Edits to a nanobody against a Zobellia STAS domain-containing protein

The target was a STAS domain-containing protein from Zobellia.

Target sequence: MPLQITEARGIFCVHGTLNSKSANILIRHIGGYLGSDRRVVINLERLKSIDVNGASALRQLYDYAVKKNRQITILGKANENVLSSFRKINSTYILGGN

Starting nanobody, numbered sequentially like the target: EVQLVESGGGVVQPGGSLRLSCAASGFTLSTYTMYWYRQAAGIERELIARINPDGTTKYVDSVKGRFTISRDNSENTMYLQMNSLRAEDTGLYYCAKFDLGKGNTISDIWGQGTLVTVSS

In silico complex, binder last:
């Protein structure tokens, strides 16, 4: 399933596969929202597949947002594929929510 | 050498119109989501509009219906048509693009901006 990103009320819902090939699409689509003082919520709970390259891209986006003093929340703790991939790069701290 | 150059800013009266250009070099503009921002003095930069590779657009509510983003792929240039301008539209207008760059880092490219002044 290819990467799909939908937006409703400032929440970006990410579906399909996030890997080294699709990471560019994510950054190009969402990155500009971090170019301004605008809250960004990225919901990975419905993401079907993610690998360490996809998780690394999200870590870089998170780090970029923090460096620019922007508000970012990345949700995915209830999605075991997401949690597992972030564990592999020691970055589960990025995942917010309950 | 990736560059974005904004132009078309100026001084207009309330209710007037301006067309801004964002000329891209070093990359194919139509393969990226492209963004317009504005920044008033003493205020954080505001995202106002975007255009996706497929040509779909989104606007913030404060400009919806008054501003139109478009592009000309043969000229590798994006435009912002601004109608019914108001004093609160005064500011420095920027275009930008974002990508995953070398070393898997975020690459953000900005123009230097073009000044729009709406005053009576």
């Amino acid at each position: 399933m290819p990467l799909q990103i939908t937006e409703a009320r400032g929440i970006f819902c990410v579906h399909g596969t996030l890997n080294s090939k699709s990471a560019n699409i994510l950054i190009r689509h969402i990155g500009g929202y971090l170019g301004s003082d605008r809250r960004v919520v990225i919901n990975l709970e419905r993401l079907k597949s993610i690998d360490v390259n996809g998780a690394s891209a999200l870590r870089q986006l998170y780090d970029y947002a923090v460096k620019k003093n922007r508000q970012i929340t990345i949700l995915g703790k209830a999605n075991e594929n997401v949690l597992s991939s972030f564990r592999k790069i020691n970055s589960t701290y990025i995942l917010g929510g309950n | 050498e990736v560059q974005l150059v904004e132009s078309g800013g100026g001084v207009v009266q309330p209710g007037g119109s301006l067309r801004l250009s964002c000329a891209a070099s070093g990359f194919t503009l139509s393969t990226y989501t492209m963004y317009w921002y504005r920044q008033a003095a003493g205020i954080e930069r505001e995202l106002i509009a975007r255009i996706n590779p497929d040509g779909t657009t989104k606007y913030v509510d404060s400009v919806k219906g008054r501003f139109t983003i478009s592009r000309d792929n043969s000229e590798n240039t994006m435009y912002l048509q601004m109608n019914s301008l108001r004093a609160e539209d005064t500011g420095l207008y920027y275009c930008a693009k974002f990508d995953l760059g070398k070393g898997n880092t975020i690459s953000d490219i900005w123009g230097q901006g073009t000044l729009v002044t709406v005053s009576s």

All structures and binding outcomes described here came from computational prediction, and none was measured.

The first round put histidine in place of the nanobody's Arg50, in CDR2. The arginine had formed a salt bridge with target Glu7, hydrogen-bonded to the backbone of target His29 and rested against target Tyr33. The edit was predicted to boost binding and was kept. His50 gave up the first two contacts but both packed against Tyr33 and hydrogen-bonded to it, suggesting that a compact polar ring suited this spot better than a long, charged chain.

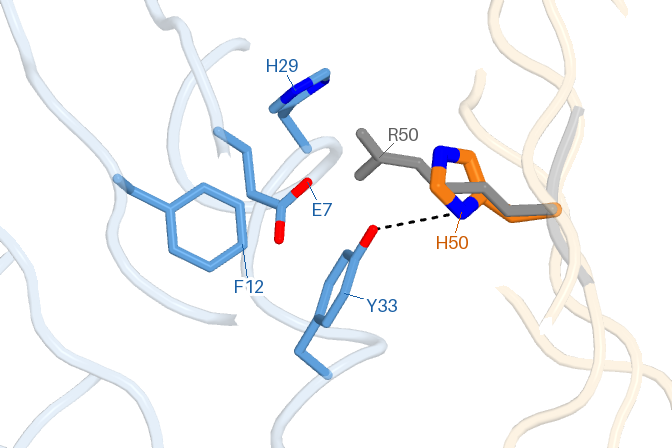
Histidine (orange) in place of Arg50 (gray), with target Glu7, Phe12, His29 and Tyr33 in blue. The close-ups each come from a single predicted structure, whose polar contacts are dashed; some don't hold up in repeat predictions, and the text doesn't count them.

Round two tried aspartate in place of Ile106, a CDR3 residue nestled among target Ile27, Gln60, Leu61 and Tyr64. The variant was a far poorer predicted binder than the best design so far and was dropped. It could not be placed reliably on the target. Burying a carboxylate in this largely nonpolar patch would probably strip away its water without supplying a compensating charge.

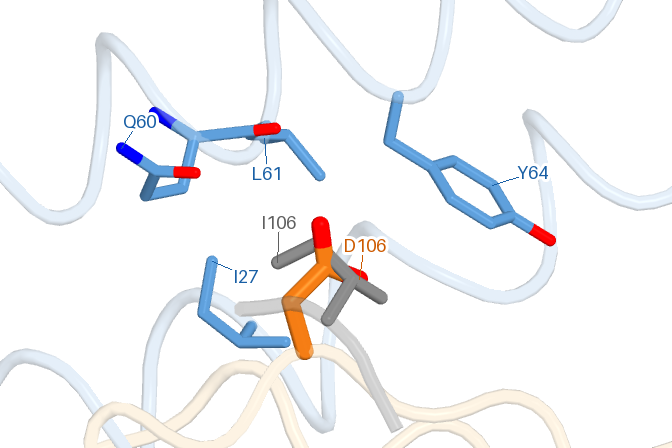
Aspartate in place of Ile106, overlaid on the earlier pose with target Ile27, Gln60, Leu61 and Tyr64.

In round three, tryptophan stood in place of Tyr32, which lay in CDR1 against target Arg28. This was predicted to diminish binding, so tyrosine stayed. Trp32 still leaned on Arg28, and binder Asn52 gained a hydrogen bond to target His29, but the backbone hydrogen bond from binder Thr31 to Arg28 disappeared. The larger ring may have nudged the loop out of position.

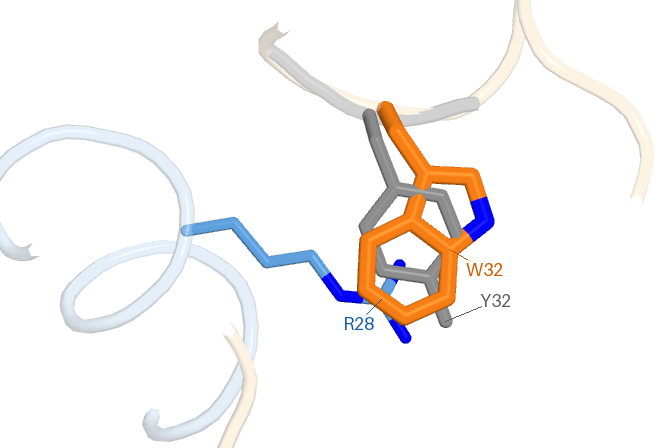
Tryptophan in place of Tyr32, beside target Arg28.

Round four combined two CDR1 edits, serine in place of Thr31 and valine in place of Thr33. Thr31 had made a backbone hydrogen bond to target Arg28, while Thr33 had only grazed target Arg28 and His29. The result was a better predicted binder, and both edits were carried forward. Ser31 kept the hydrogen bond, Val33 packed against both target residues, and binder Lys58 gained a hydrogen bond to the backbone of target Glu7. Exchanging a hydroxyl for a methyl at position 33 plausibly tightened the fit, although neither edit was tested alone.

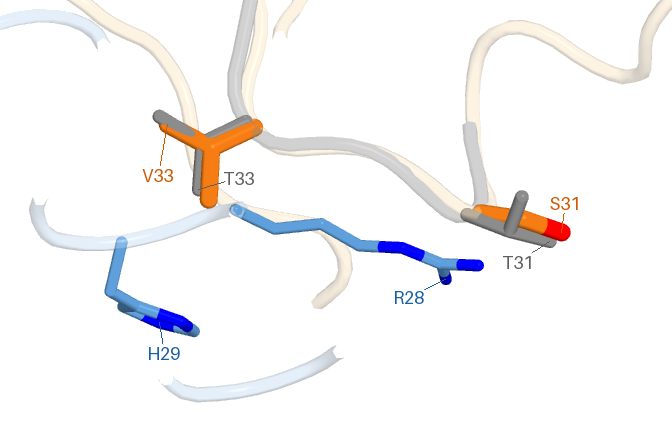
Valine in place of Thr33 and serine in place of Thr31, with target Arg28 and His29.

Round five introduced serine in place of Gly101, a CDR3 residue with no lasting contact with the target. Predicted binding was essentially unchanged, and the edit was not adopted. The serine likewise found no steady partner, which may explain the indifference, though binder Asp99 stopped packing against target Arg28.

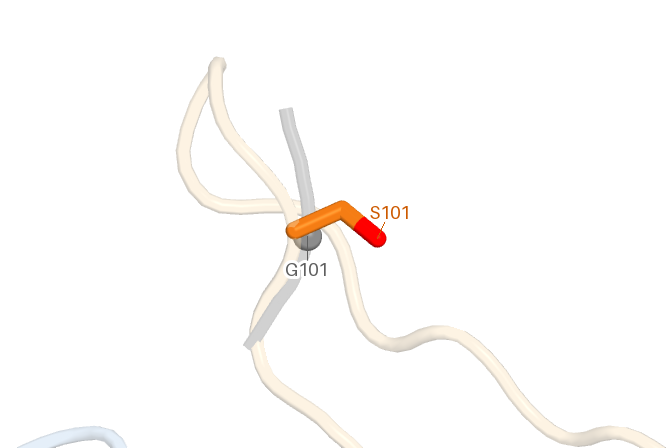
Serine in place of Gly101, with no target residue near enough to be drawn.

Round six placed phenylalanine in place of binder His50, which in the best design so far simply rested against target Tyr33. The edit was predicted to diminish binding greatly and was discarded. No dependable model of the complex emerged. Being a ring was apparently not enough, and histidine's smaller size or its polar nitrogens may have mattered.

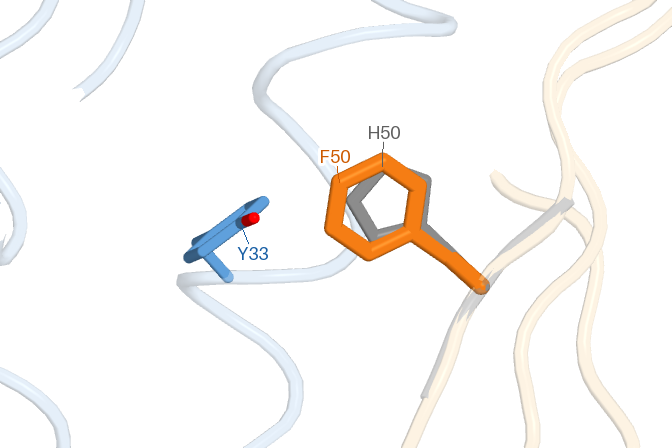
Phenylalanine in place of His50, superimposed on the earlier pose beside target Tyr33.

Round seven gave the binder serine in place of Asn52, histidine in place of Lys58 and alanine in place of Leu100. Asn52 had brushed target His29, Lys58 had held target Glu7 by a salt bridge and a hydrogen bond to its backbone, and Leu100 had covered target Ala23, Asn24 and Ile27. This much poorer predicted binder was set aside. Its position on the target was uncertain. Losing either the charge pair or the leucine's nonpolar bulk could have been costly, but the effects could not be separated.

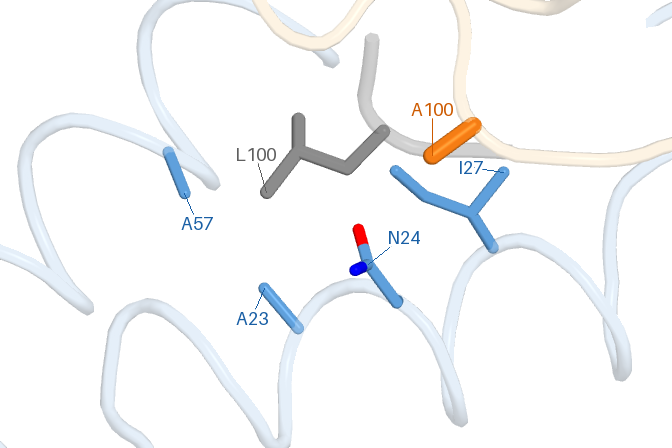
Alanine in place of Leu100, with target Ala23, Asn24, Ile27 and Ala57.

The binder edits of round eight were arginine in place of Tyr32, phenylalanine in place of Asn104 and tyrosine in place of Ile106. Tyr32 had lain against target Arg28, Asn104 in CDR3 had hydrogen-bonded to target Ser56, and Ile106 had filled the patch around target Ile27 and Leu61. Together they were predicted to diminish binding sharply, and none was kept. With no trustworthy complex to inspect, repulsion between the two arginines and crowding by the new rings remained only possibilities.

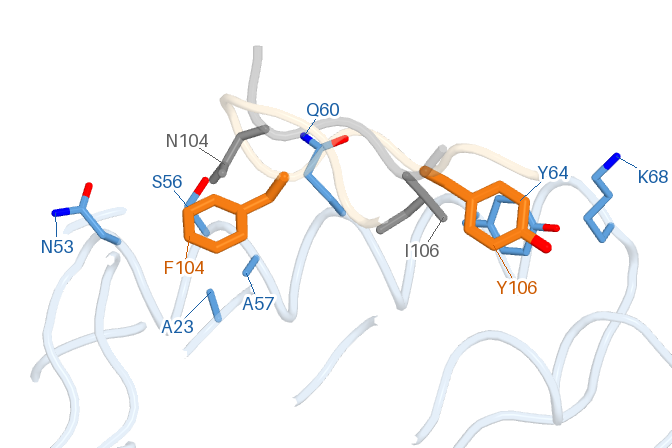
Tyrosine in place of Ile106 and phenylalanine in place of Asn104, overlaid on the earlier pose with target Ala23, Asn53, Ser56, Ala57, Gln60, Tyr64 and Lys68.

Round nine put alanine in place of Lys58, glutamate in place of Asp99 and glycine in place of Asn104. These binder residues had, respectively, paired with target Glu7, packed and formed a salt bridge with target Arg28, and hydrogen-bonded to target Ser56. The variant was a far poorer predicted binder and went no further. It had no well-defined placement, perhaps because three polar links were disturbed at once.

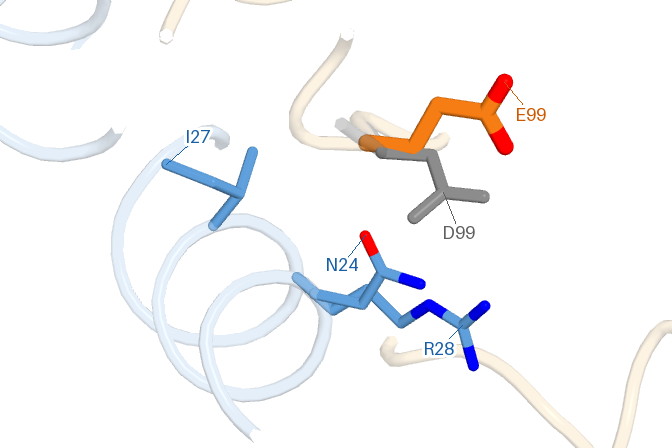
Glutamate in place of Asp99, set on the earlier pose with target Asn24, Ile27 and Arg28.

Round ten tested glutamine in place of binder Asn104, the hydrogen-bond partner of target Ser56. This edit was predicted to diminish binding severely and was rejected. The binding arrangement was left unresolved. Since glutamine carries the same amide on a chain one carbon longer, the likely difficulty was reach or room.

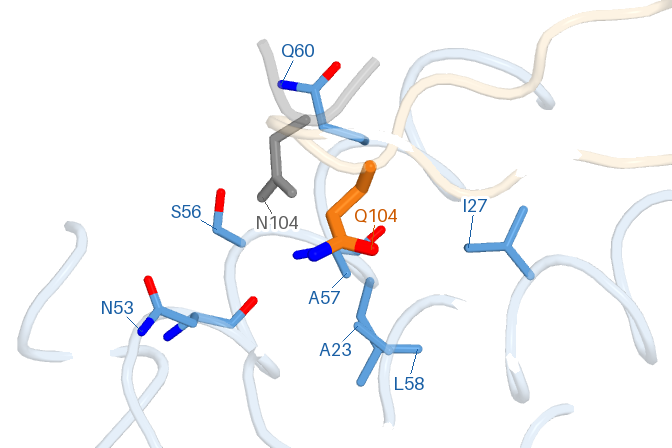
Glutamine in place of Asn104, overlaid on the earlier pose with nearby target residues including Asn53, Ser56, Ala57 and Gln60.

In round eleven the binder received tyrosine in place of Val33, alanine in place of Lys58 and arginine in place of Asn104. The valine had sat against target Arg28 and His29, the lysine had engaged target Glu7, and the asparagine had bonded to target Ser56. A much poorer predicted binder resulted, and the best design so far stood. No reliable contacts could be read. Two bulky replacements and a missing salt bridge each offered a possible cause.

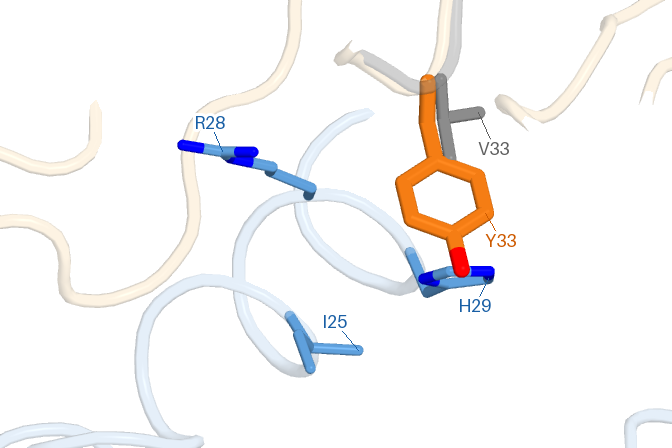
Tyrosine in place of Val33, superimposed on the earlier pose with target Ile25, Arg28 and His29.

Round twelve brought serine in place of the binder's Thr56 in CDR2, serine in place of Gly101 and glycine in place of Asn104. Only Asn104 had made a steady contact, its hydrogen bond to target Ser56. The combination was predicted to boost binding, and all three edits were carried forward. Neither new serine engaged the target consistently, and Gly104 merely skimmed target Gln60, so the contacts did not explain the gain. Glycine may have let CDR3 settle more comfortably, but its contribution was not isolated. The result did show that the hydrogen bond was dispensable in this setting, which cast suspicion on the other two edits of round nine.

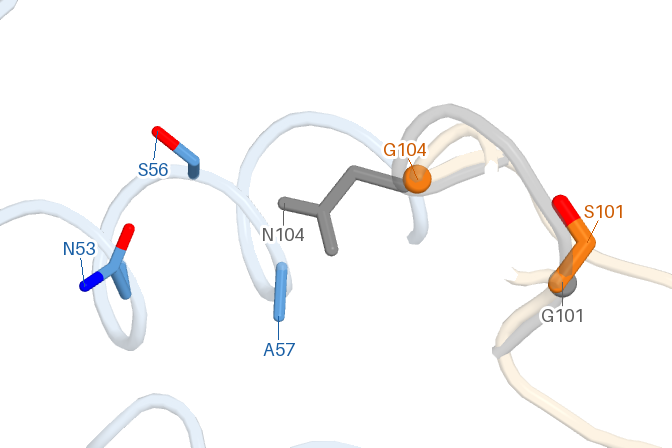
Glycine in place of Asn104 and serine in place of Gly101, with target Asn53, Ser56 and Ala57.

Round thirteen paired tyrosine in place of binder His50 with valine in place of binder Leu100. The histidine had packed against and hydrogen-bonded to target Tyr33, and the leucine had touched target Ala23, Asn24 and Ile27. The pair made a far poorer predicted binder and was dropped. No convincing complex was obtained. A larger ring at position 50 echoed round six, although the shorter valine might also have fallen short of its patch.

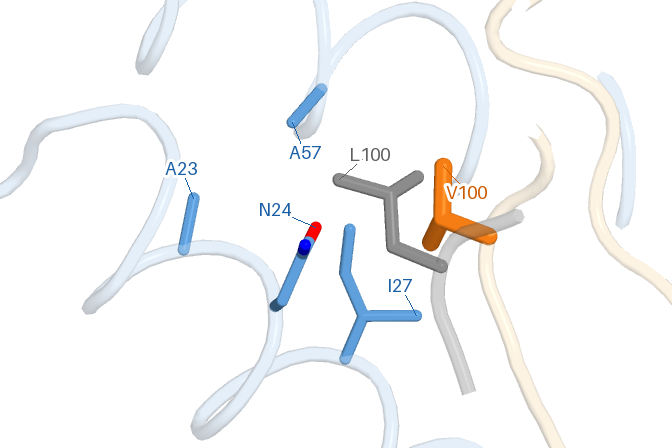
Valine in place of Leu100, with target Ala23, Asn24, Ile27 and Ala57.

Round fourteen set alanine in place of binder Lys58 and glutamate in place of both Asp99 and Asp108 in CDR3. Lys58 had paired with target Glu7 and Asp99 with target Arg28, while Asp108 had packed against and hydrogen-bonded to target Tyr64. These edits were predicted to diminish binding greatly and were not retained. Ala58 lost Glu7 and only brushed target Tyr33. Glu99 kept the salt bridge without the packing, and Glu108 kept its Tyr64 contacts while adding a salt bridge to target Lys68. The nanobody also shifted, so that its framework Tyr37 and Arg45 lost contacts with target Gly35, and its Glu44 no longer packed against target Asp37. The new charge pair apparently could not offset these losses.

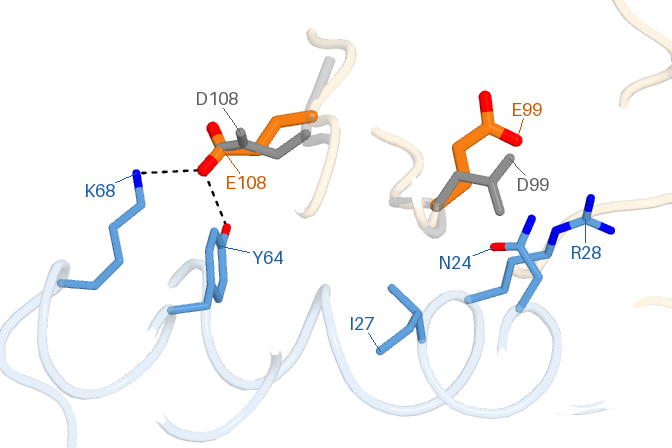
Glutamate in place of Asp99 and of Asp108, with target Asn24, Ile27, Arg28, Tyr64 and Lys68.

Round fifteen gave the binder glutamate in place of Val33, histidine in place of Tyr35 and tyrosine in place of Asp99. Val33 had rested on target Arg28 and His29, and Asp99 had paired with that arginine. Tyr35, in CDR1, had hydrogen-bonded to the target backbone at Arg28, His29 and Gly32 while lying against target Gly32 and Tyr33. The variant was a much poorer predicted binder and was discarded. Its placement was unreliable. The shorter histidine may have missed the backbone, though the other two edits could equally have been responsible.

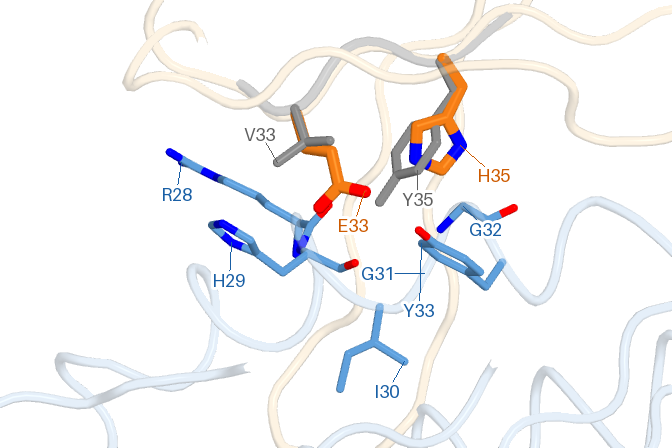
Histidine in place of Tyr35 and glutamate in place of Val33, overlaid on the earlier pose with target Arg28 through Tyr33.

Round sixteen tried threonine in place of binder Lys58, which had reached both the side chain and the backbone of target Glu7. On its own, this edit was predicted to diminish binding steeply, and lysine stayed. No firm binding arrangement was found. Threonine lacks lysine's length and charge, so the Glu7 link was probably an important anchor, consistent with every earlier round that removed it.

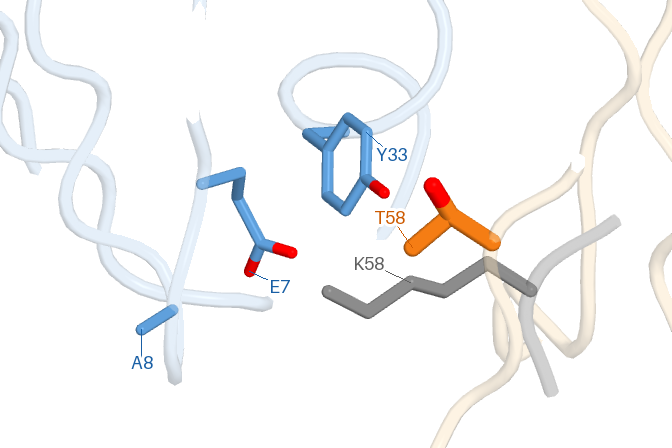
Threonine in place of Lys58, with target Glu7, Ala8 and Tyr33.

Round seventeen made two CDR3 edits, glutamate in place of Phe98 and leucine in place of Gly104. The phenylalanine had lain over target Gly31, Gly32 and Tyr64, and the glycine had lightly touched target Gln60. The outcome was a far poorer predicted binder, and neither edit was kept. The complex could not be modelled with confidence. A carboxylate would probably be a poor cover for the flat surface that glycines leave on a helix, and leucine may have crowded position 104.

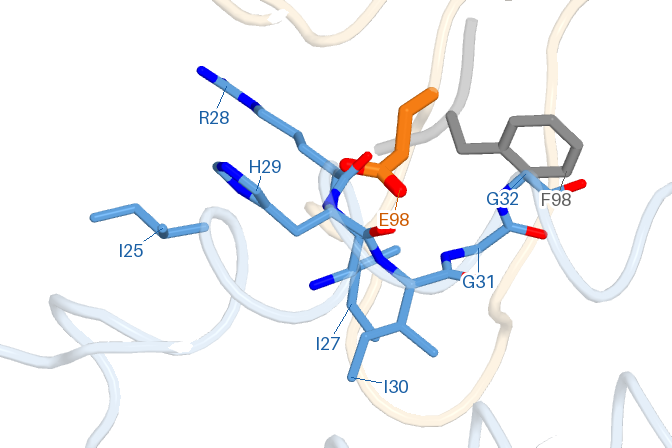
Glutamate in place of Phe98, set on the earlier pose with target Ile25 and Ile27 through Gly32.

The best design overall was that of round twelve, a far better predicted binder than the starting nanobody, with a confidently modelled interface. It carried serine in place of Thr31, Thr56 and Gly101, valine in place of Thr33, histidine in place of Arg50 and glycine in place of Asn104.

Final sequence: EVQLVESGGGVVQPGGSLRLSCAASGFTLSSYVMYWYRQAAGIERELIAHINPDGSTKYVDSVKGRFTISRDNSENTMYLQMNSLRAEDTGLYYCAKFDLSKGGTISDIWGQGTLVTVSS

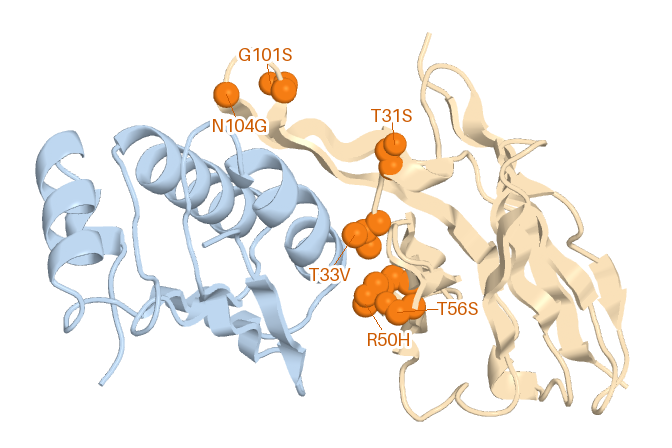
The whole final complex, with the target pale blue, the binder pale orange and the side chains that differ from the start as orange spheres.

The predictions favored a binder that fitted closely along the target's helical stretch from Ala23 to Gly35. Nonpolar side chains at binder Phe98, Leu100 and Ile106 covered that helix and the neighboring surface around target Tyr64, while binder Tyr35 hydrogen-bonded to the helix backbone. Binder Ser31, Tyr32, Val33 and the acidic Asp99 surrounded target Arg28, and unedited framework residues, including Tyr37, Leu47 and Trp110, extended the contact. Single edits gave the clearest support for four binder features: a hydrophobic residue at 106, a long, positively charged one at 58 facing target Glu7, histidine at 50 against target Tyr33, and a small residue at 104. The case for Tyr35, Phe98, Asp99 and Leu100 rested on their contacts and on combined edits.

The predictions disfavored a negative charge at binder position 106, a ring larger than histidine at 50, tryptophan at 32, side chains larger than asparagine at 104 and every tested replacement of Lys58. Shape seemed to matter as much as polar bonding, since two better predicted binders each gave up a salt bridge or hydrogen bond, while a far poorer one gained a new salt bridge.